Tuning a nanobody against a DUF1937 family protein

A tryptophan on one of the target's helices is the landmark of this site, with leucines further along the helix and a strand and loops nearby. The target is a DUF1937 family protein from Paracoccaceae, and the binder is a 117-residue nanobody, numbered sequentially rather than by an antibody scheme. All structures and binding effects here are model predictions, not experimental findings.

Target sequence: PERVAKHAAGLVYVSAPYLEKVQIRGAWRFERSVGCSTEASRERLRLAACGVTTVCPAVDMAEMAHARAALHREDEAPDPLDAAYWRAWSNPLLSAARLIAVPAIPGWDSCALVWRDLRFALTYNLPVHVYGGLE

Starting nanobody: QVQLQESGGGLVQPGGSLRLSCAASGFTLRNGMNRWYRQAPGEEREFVAFILGNYGSTNYADSVKGRFTISRDNGKNTLYLQMNSLKPEDTAVYFCVASFSPTTRSWGQGTQVTVSS

The two are predicted to dock like this:
Amino acid sequence: PERVAKHAAGLVYVSAPYLEKVQIRGAWRFERSVGCSTEASRERLRLAACGVTTVCPAVDMAEMAHARAALHREDEAPDPLDAAYWRAWSNPLLSAARLIAVPAIPGWDSCALVWRDLRFALTYNLPVHVYGGLE
Amino acid sequence: QVQLQESGGGLVQPGGSLRLSCAASGFTLRNGMNRWYRQAPGEEREFVAFILGNYGSTNYADSVKGRFTISRDNGKNTLYLQMNSLKPEDTAVYFCVASFSPTTRSWGQGTQVTVSS
Repeated sequence: PERVAKHAAGLVYVSAPYLEKVQIRGAWRFERSVGCSTEASRERLRLAACGVTTVCPAVDMAEMAHARAALHREDEAPDPLDAAYWRAWSNPLLSAARLIAVPAIPGWDSCALVWRDLRFALTYNLPVHVYGGLE
Repeated sequence: QVQLQESGGGLVQPGGSLRLSCAASGFTLRNGMNRWYRQAPGEEREFVAFILGNYGSTNYADSVKGRFTISRDNGKNTLYLQMNSLKPEDTAVYFCVASFSPTTRSWGQGTQVTVSS
């Protein structure tokens, strides 16, 4: 987290895994979504402790999916597993980012949305830092 | 054809140093994530270090922090691992890996590093 704080000069976008971690055989699972959001939030807290303000689409997506489930509106858009929807929804946040921080949560480098964010950073020469545990 | 070729391994005494190289052909290293892994006899492959992006975002396994340094020469399209203060437990075959997606990885054939007195 300290390395991210050293290089932070604007909006820090936290790229954390979600879609692959919150499903069993294509079915979205509430309990996995809560666990995933908690993992991401814990890593965001480590950044906050170093004075870094972040946005994290995985946490926002989880909270919207939880609200959808709690209100019994499962047949309404967006589907929690709709990757194309979440890519489009998060684009404004990604476009505003000055640094992409990737917490090393298990599975981080096997996640399609994380790789979308990494490709954006590589394409536009945006600083990207992996922090936390190693994997 | 995509290829990674490691070199620079060998026999070294404890406390010594080696620099491993990994030359890439058929693709550009900086367009992906570049890693070193190692595998000791009878063990599973173990993460060593990775480098990502042009700003030198690097990460290391706890067992090698402070002793090993990963770097990349974009002009030569070559990944390096500088290994200092080598210990017998660093003995392994070292592999260069380039990743471009969640599922796409290209592996080198490996180079042997042996640390023994």

The landmark is target W115, which the binder's CDR1 and CDR3 loops both touch, while CDR2 lies along the target from L122 to V130. Each round makes one substitution in the binder and compares it with the running best.

Does L to I at position 52 make the nanobody bind better? Yes, predicted binding goes up. The CDR2 leucine rests against target L122 and V128, and isoleucine keeps both while adding L118. Its branched shape may suit this hydrophobic patch in the present setting. I52 is carried forward.

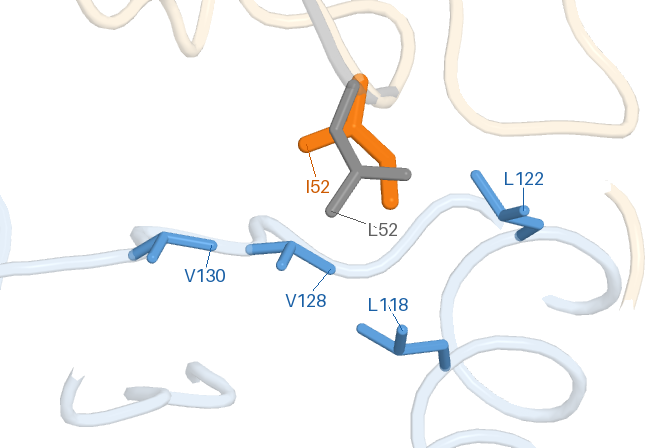
L to I at position 52 beside target L118, L122, V128 and V130, with the old side chain gray, the new one orange and the target's residues blue. Here and below, any dashes link polar atoms that lie close in one sampled model; a bond that most other predictions lack is treated as absent in the text.

Is S to G at position 101 a gain or a loss? Seemingly neither; the prediction is a wash. Serine and glycine alike only graze target W115 from CDR3. Elsewhere, binder R30 gains hydrogen bonds to target L122 and N125, while binder N59 loses one to target V130. The serine stays.

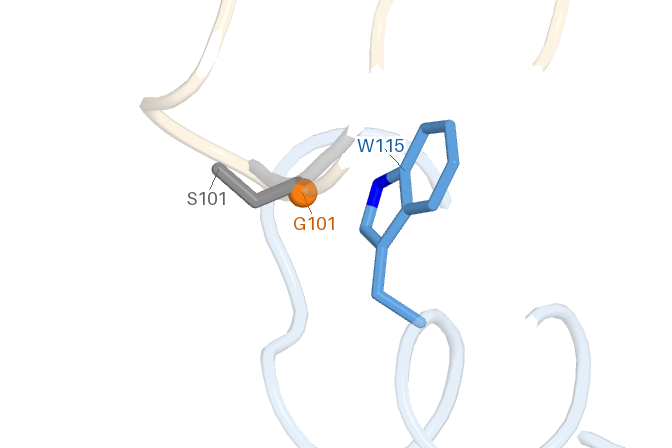
S to G at position 101 beside target W115.

How would F to W at position 50 change engagement with the target? It greatly weakens predicted engagement. The CDR2 phenylalanine fits against target W108, V130 and L134, whereas the tryptophan variant cannot be placed reliably. The larger double ring probably lacks room, and F50 remains.

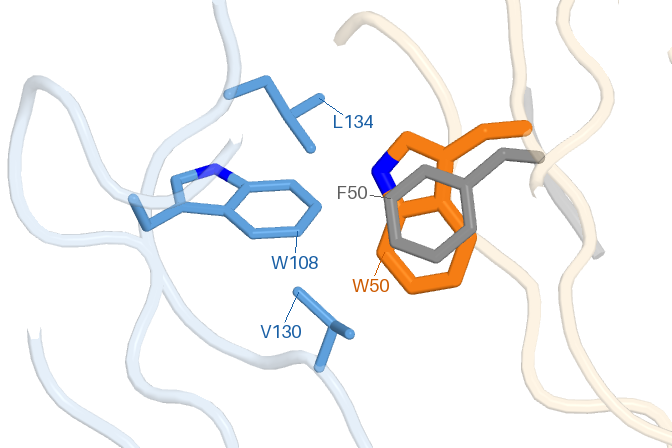
F to W at position 50 with target W108, V130 and L134.

Does N to L at position 31 leave affinity intact? Predicted affinity actually increases. The CDR1 asparagine makes a backbone hydrogen bond to target R119. Leucine instead lies against target L122, and pairing two nonpolar side chains plausibly helps. Hydrogen bonds also shift: binder R30 gains one to the L122 backbone, binder S57 switches from target V128 to V130, and binder N59 lets go of V130. L31 joins the running best.

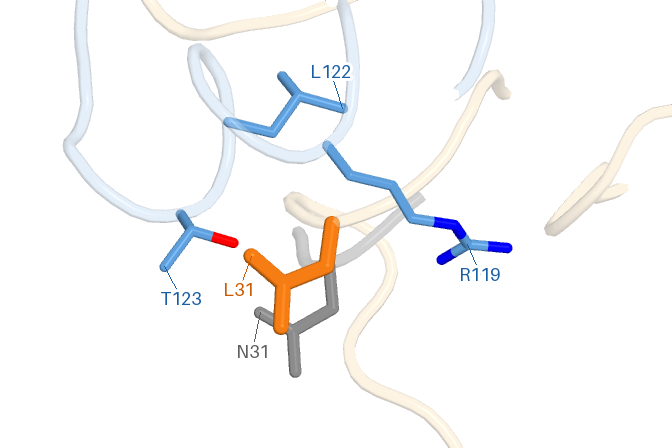
N to L at position 31 with target R119, L122 and T123.

Up, down or flat: binding after M to I at position 33? Up, by prediction. The CDR1 methionine touches target W108, D109 and W115, while isoleucine touches just the tryptophans. A shorter, stiffer hydrophobic group may sit better against those rings, clear of the charged aspartate. Binder S57 also regains its bond to target V128. I33 is kept.

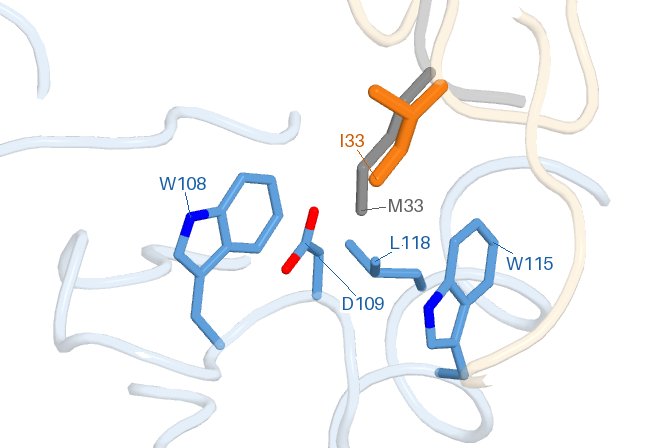
M to I at position 33 with target W108, D109, W115 and L118.

Does F to L at position 100 improve binding? No, modelled binding stays about the same. This CDR3 residue bonds to target R119 through its backbone, which leucine does equally well, so the ring appears dispensable. Binder S101 loses a backbone bond to target W115, and binder P102 loses touch with target A112, at no clear cost. F100 stays.

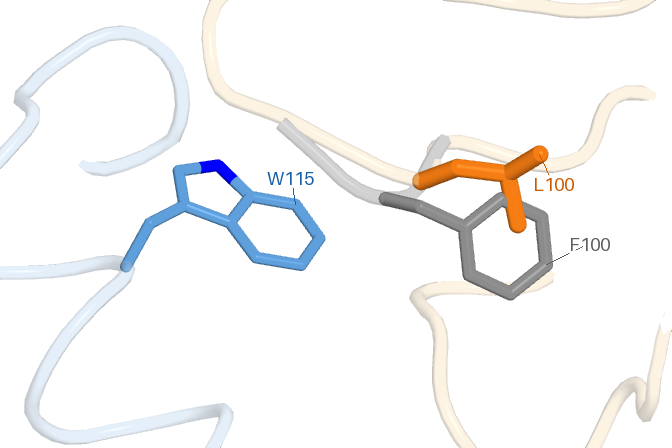
F to L at position 100 beside target W115.

Would you call N to F at position 54 a gain or a loss? Seemingly a large loss in predicted binding. The CDR2 asparagine hydrogen-bonds to target N125, and with phenylalanine the model finds no convincing complex. The ring cannot replace that bond and may also crowd the neighboring helix. N54 is retained.

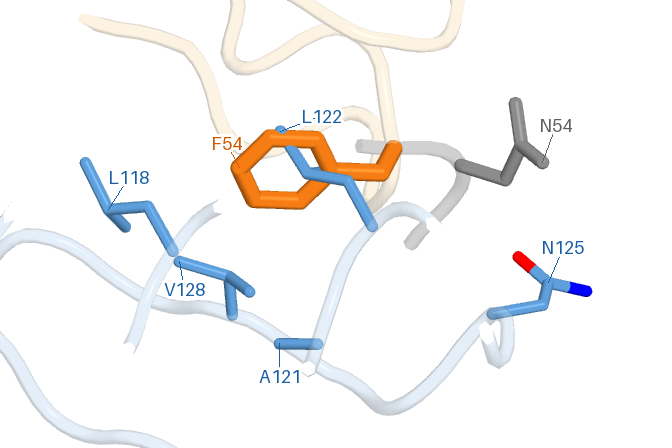
N to F at position 54, laid onto the earlier design's pose, with target L118, A121, L122, N125 and V128.

What does G to N at position 53 do to engagement? It weakens it in the model. The CDR2 glycine just brushes target L122. Asparagine brushes L126, P127 and V128 too but grips none of them, and binder I52 loses its contact with L122. The added side chain may nudge the loop out of place, so the glycine stays.

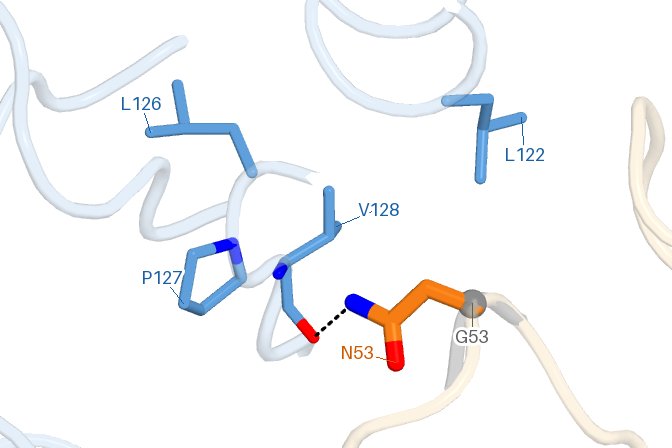
G to N at position 53 with target L122, L126, P127 and V128.

Does affinity survive R to E at position 30? Yes, predicted affinity is intact. The CDR1 arginine hydrogen-bonds to the backbone of target L122, which glutamate only skims. Elsewhere, binder G56 gains a backbone bond to target R3, and binder S57 loses its bond to target V128. The charge here seems to matter little, and R30 remains.

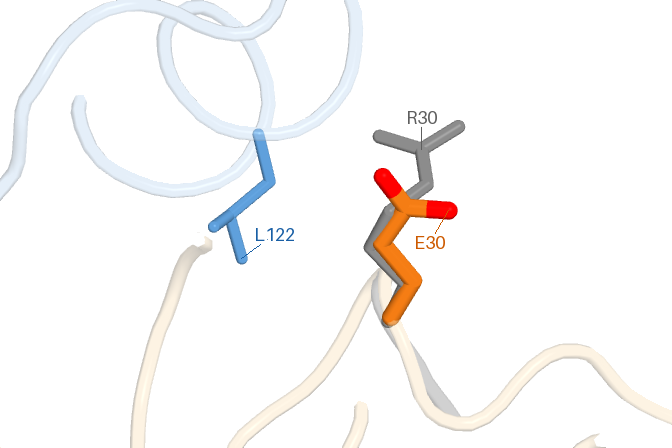
R to E at position 30 beside target L122.

Is binding up, down or flat after I to L at position 52? Flat, as computed. Restoring leucine gives up target L118 and keeps L122 and V128. Isoleucine's earlier advantage does not recur in this background, and the contacts do not explain why. The running best keeps I52, though either residue appears to serve.

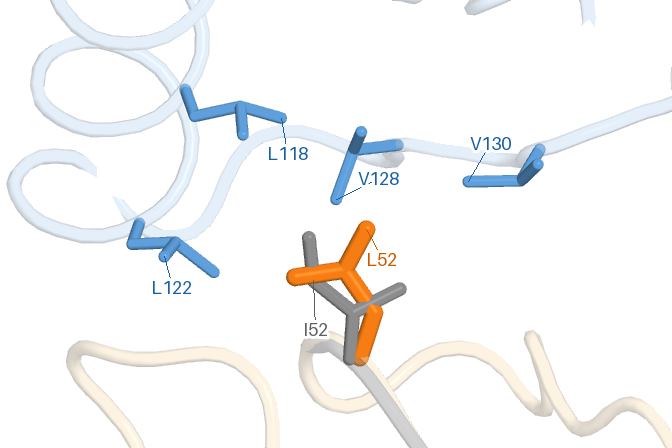
I to L at position 52 with target L118, L122, V128 and V130.

Does S to T at position 101 make for better binding? No, the prediction hardly moves. Serine's backbone bond to target W115 gives way to glancing contacts with D109, W115 and R119. Together with the glycine result, this suggests that several small residues will do. S101 stays.

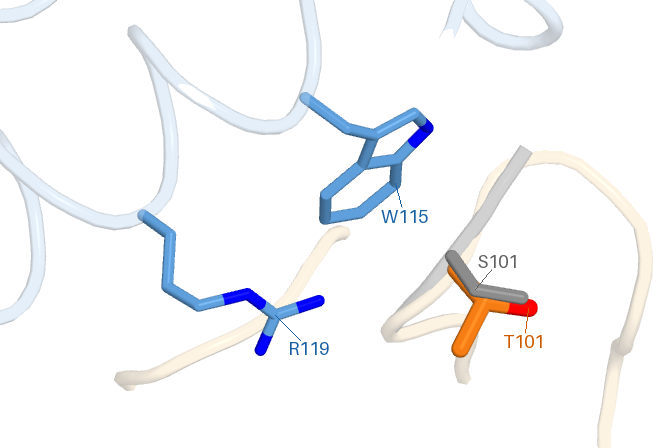
S to T at position 101 with target W115 and R119.

Is R to G at position 30 a gain or a loss, in your view? Apparently neither, in the model. Removing the side chain removes its hydrogen bond to the backbone of target L122, leaving a faint touch. As with glutamate, the bond seems expendable, perhaps because water can replace it. The arginine is left in place.

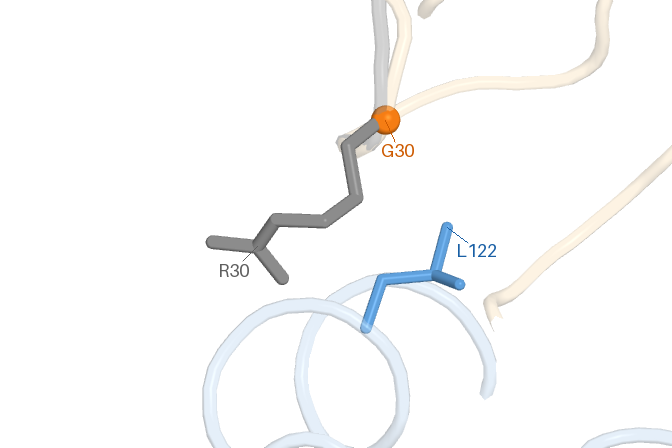
R to G at position 30 beside target L122.

How would I to D at position 52 affect engagement? It weakens predicted engagement sharply. Isoleucine nestles among target L118, L122 and V128, but the aspartate variant has no dependable placement. Burying a charge among nonpolar groups is costly, which would explain why leucine is tolerated and aspartate is not. I52 stays.

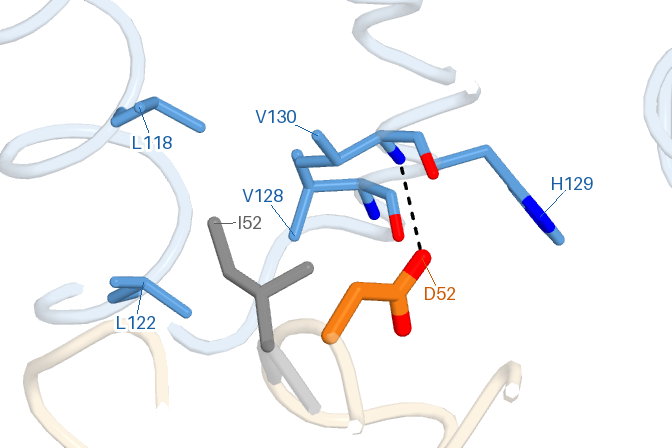
I to D at position 52 with target L118, L122, V128, H129 and V130.

Does R to H at position 35 leave affinity intact? Yes, computed affinity holds. The CDR1 arginine forms a salt bridge with target D109, while the shorter histidine makes no consistent contact. Binder R105 also pairs with D109 in the running best, which may soften the loss. R35 remains.

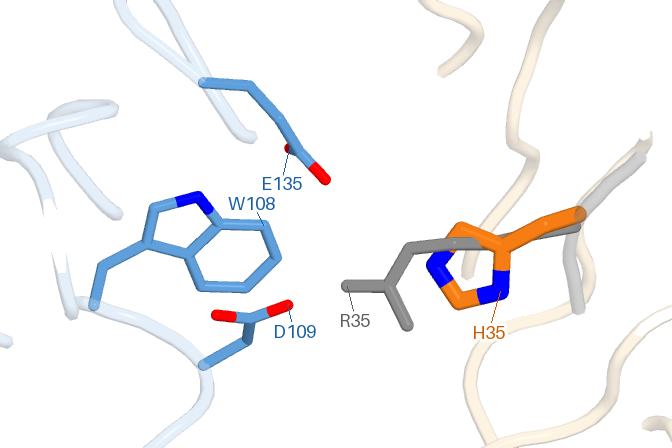
R to H at position 35 with target W108, D109 and E135.

Up, down or flat: binding after S to D at position 99? The prediction is flat. The CDR3 serine grazes target W115, and aspartate presses closer but brings its negative charge near target D109. Binder R105 loses its salt bridge, S101 its bond to target W115 and P102 its contact with target C111, while binder L31 gains a backbone bond to target R119. These changes may offset one another, and S99 stays.

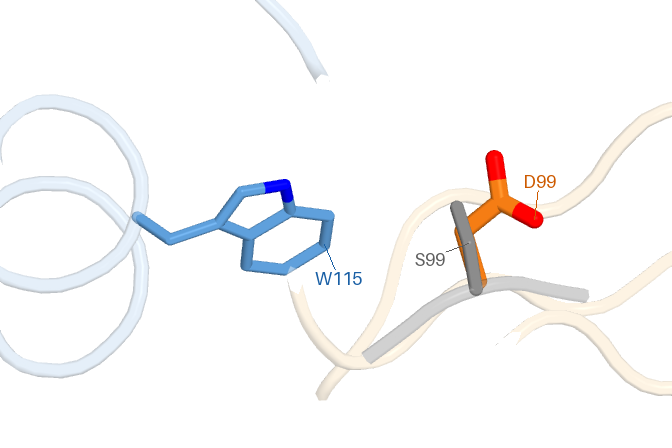
S to D at position 99 beside target W115.

Does S to G at position 57 make the nanobody bind better? Yes, modelled binding rises. The CDR2 serine bonds to the backbone of target V128 and V130 and leans on H129, whereas glycine only brushes R3, V128 and H129. Binder N59, however, gains hydrogen bonds to target R3 and the V130 backbone, though it leaves L134, and binder P102 leaves target A112. Glycine may let CDR2 settle more comfortably along the strand. G57 is carried forward.

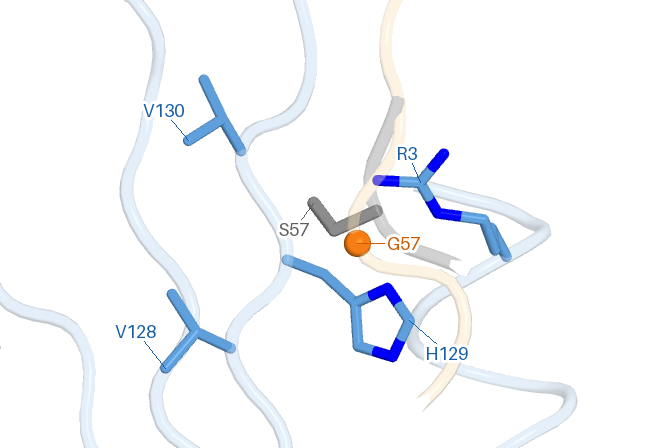
S to G at position 57 with target R3, V128, H129 and V130.

Would L to F at position 31 be a gain or a loss? Seemingly a wash for predicted binding. Both side chains rest on target L122, and binder F50 picks up target L134 without clear benefit. A nonpolar partner for L122 appears to be enough, whether aromatic or not. L31 stays.

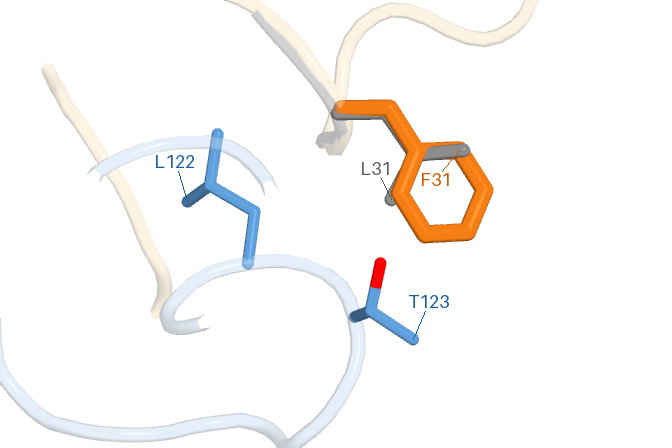
L to F at position 31 with target L122 and T123.

The best design overall carries N to L at position 31, M to I at position 33, L to I at position 52 and S to G at position 57. It is predicted to bind far better than the starting nanobody, and its interface is modelled with confidence.

Final nanobody: QVQLQESGGGLVQPGGSLRLSCAASGFTLRLGINRWYRQAPGEEREFVAFIIGNYGGTNYADSVKGRFTISRDNGKNTLYLQMNSLKPEDTAVYFCVASFSPTTRSWGQGTQVTVSS

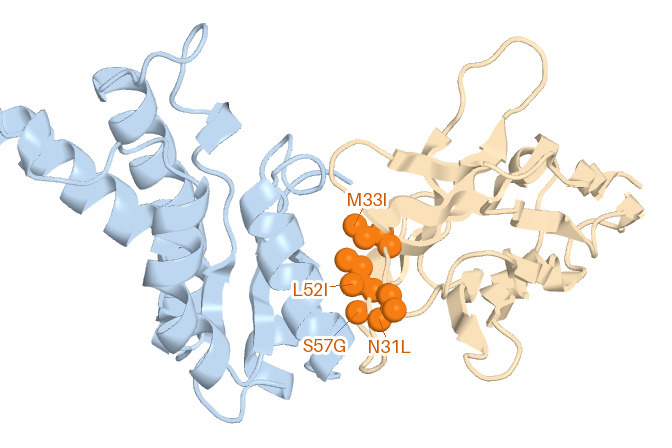
The whole final complex, with the target pale blue, the binder pale orange and the side chains that differ from the start as orange spheres.

For this target, the predictions favor well-fitted hydrophobic side chains: leucine or phenylalanine at binder position 31 against target L122, isoleucine at 33 against target W108 and W115, phenylalanine at 50 against target W108 and V130, and isoleucine or leucine at 52 against target L122 and V128. They also favor asparagine at 54 to pair with target N125, and glycine at 53 and 57, which leaves binder N59 bonding to target R3 and V130.

Binder positions 30, 35, 99, 100 and 101 tolerate the substitutions tried, even where a hydrogen bond or salt bridge disappears. The predictions argue against asparagine at 53 and, most strongly, against tryptophan at 50, a bulky ring at 54 and a negative charge at 52.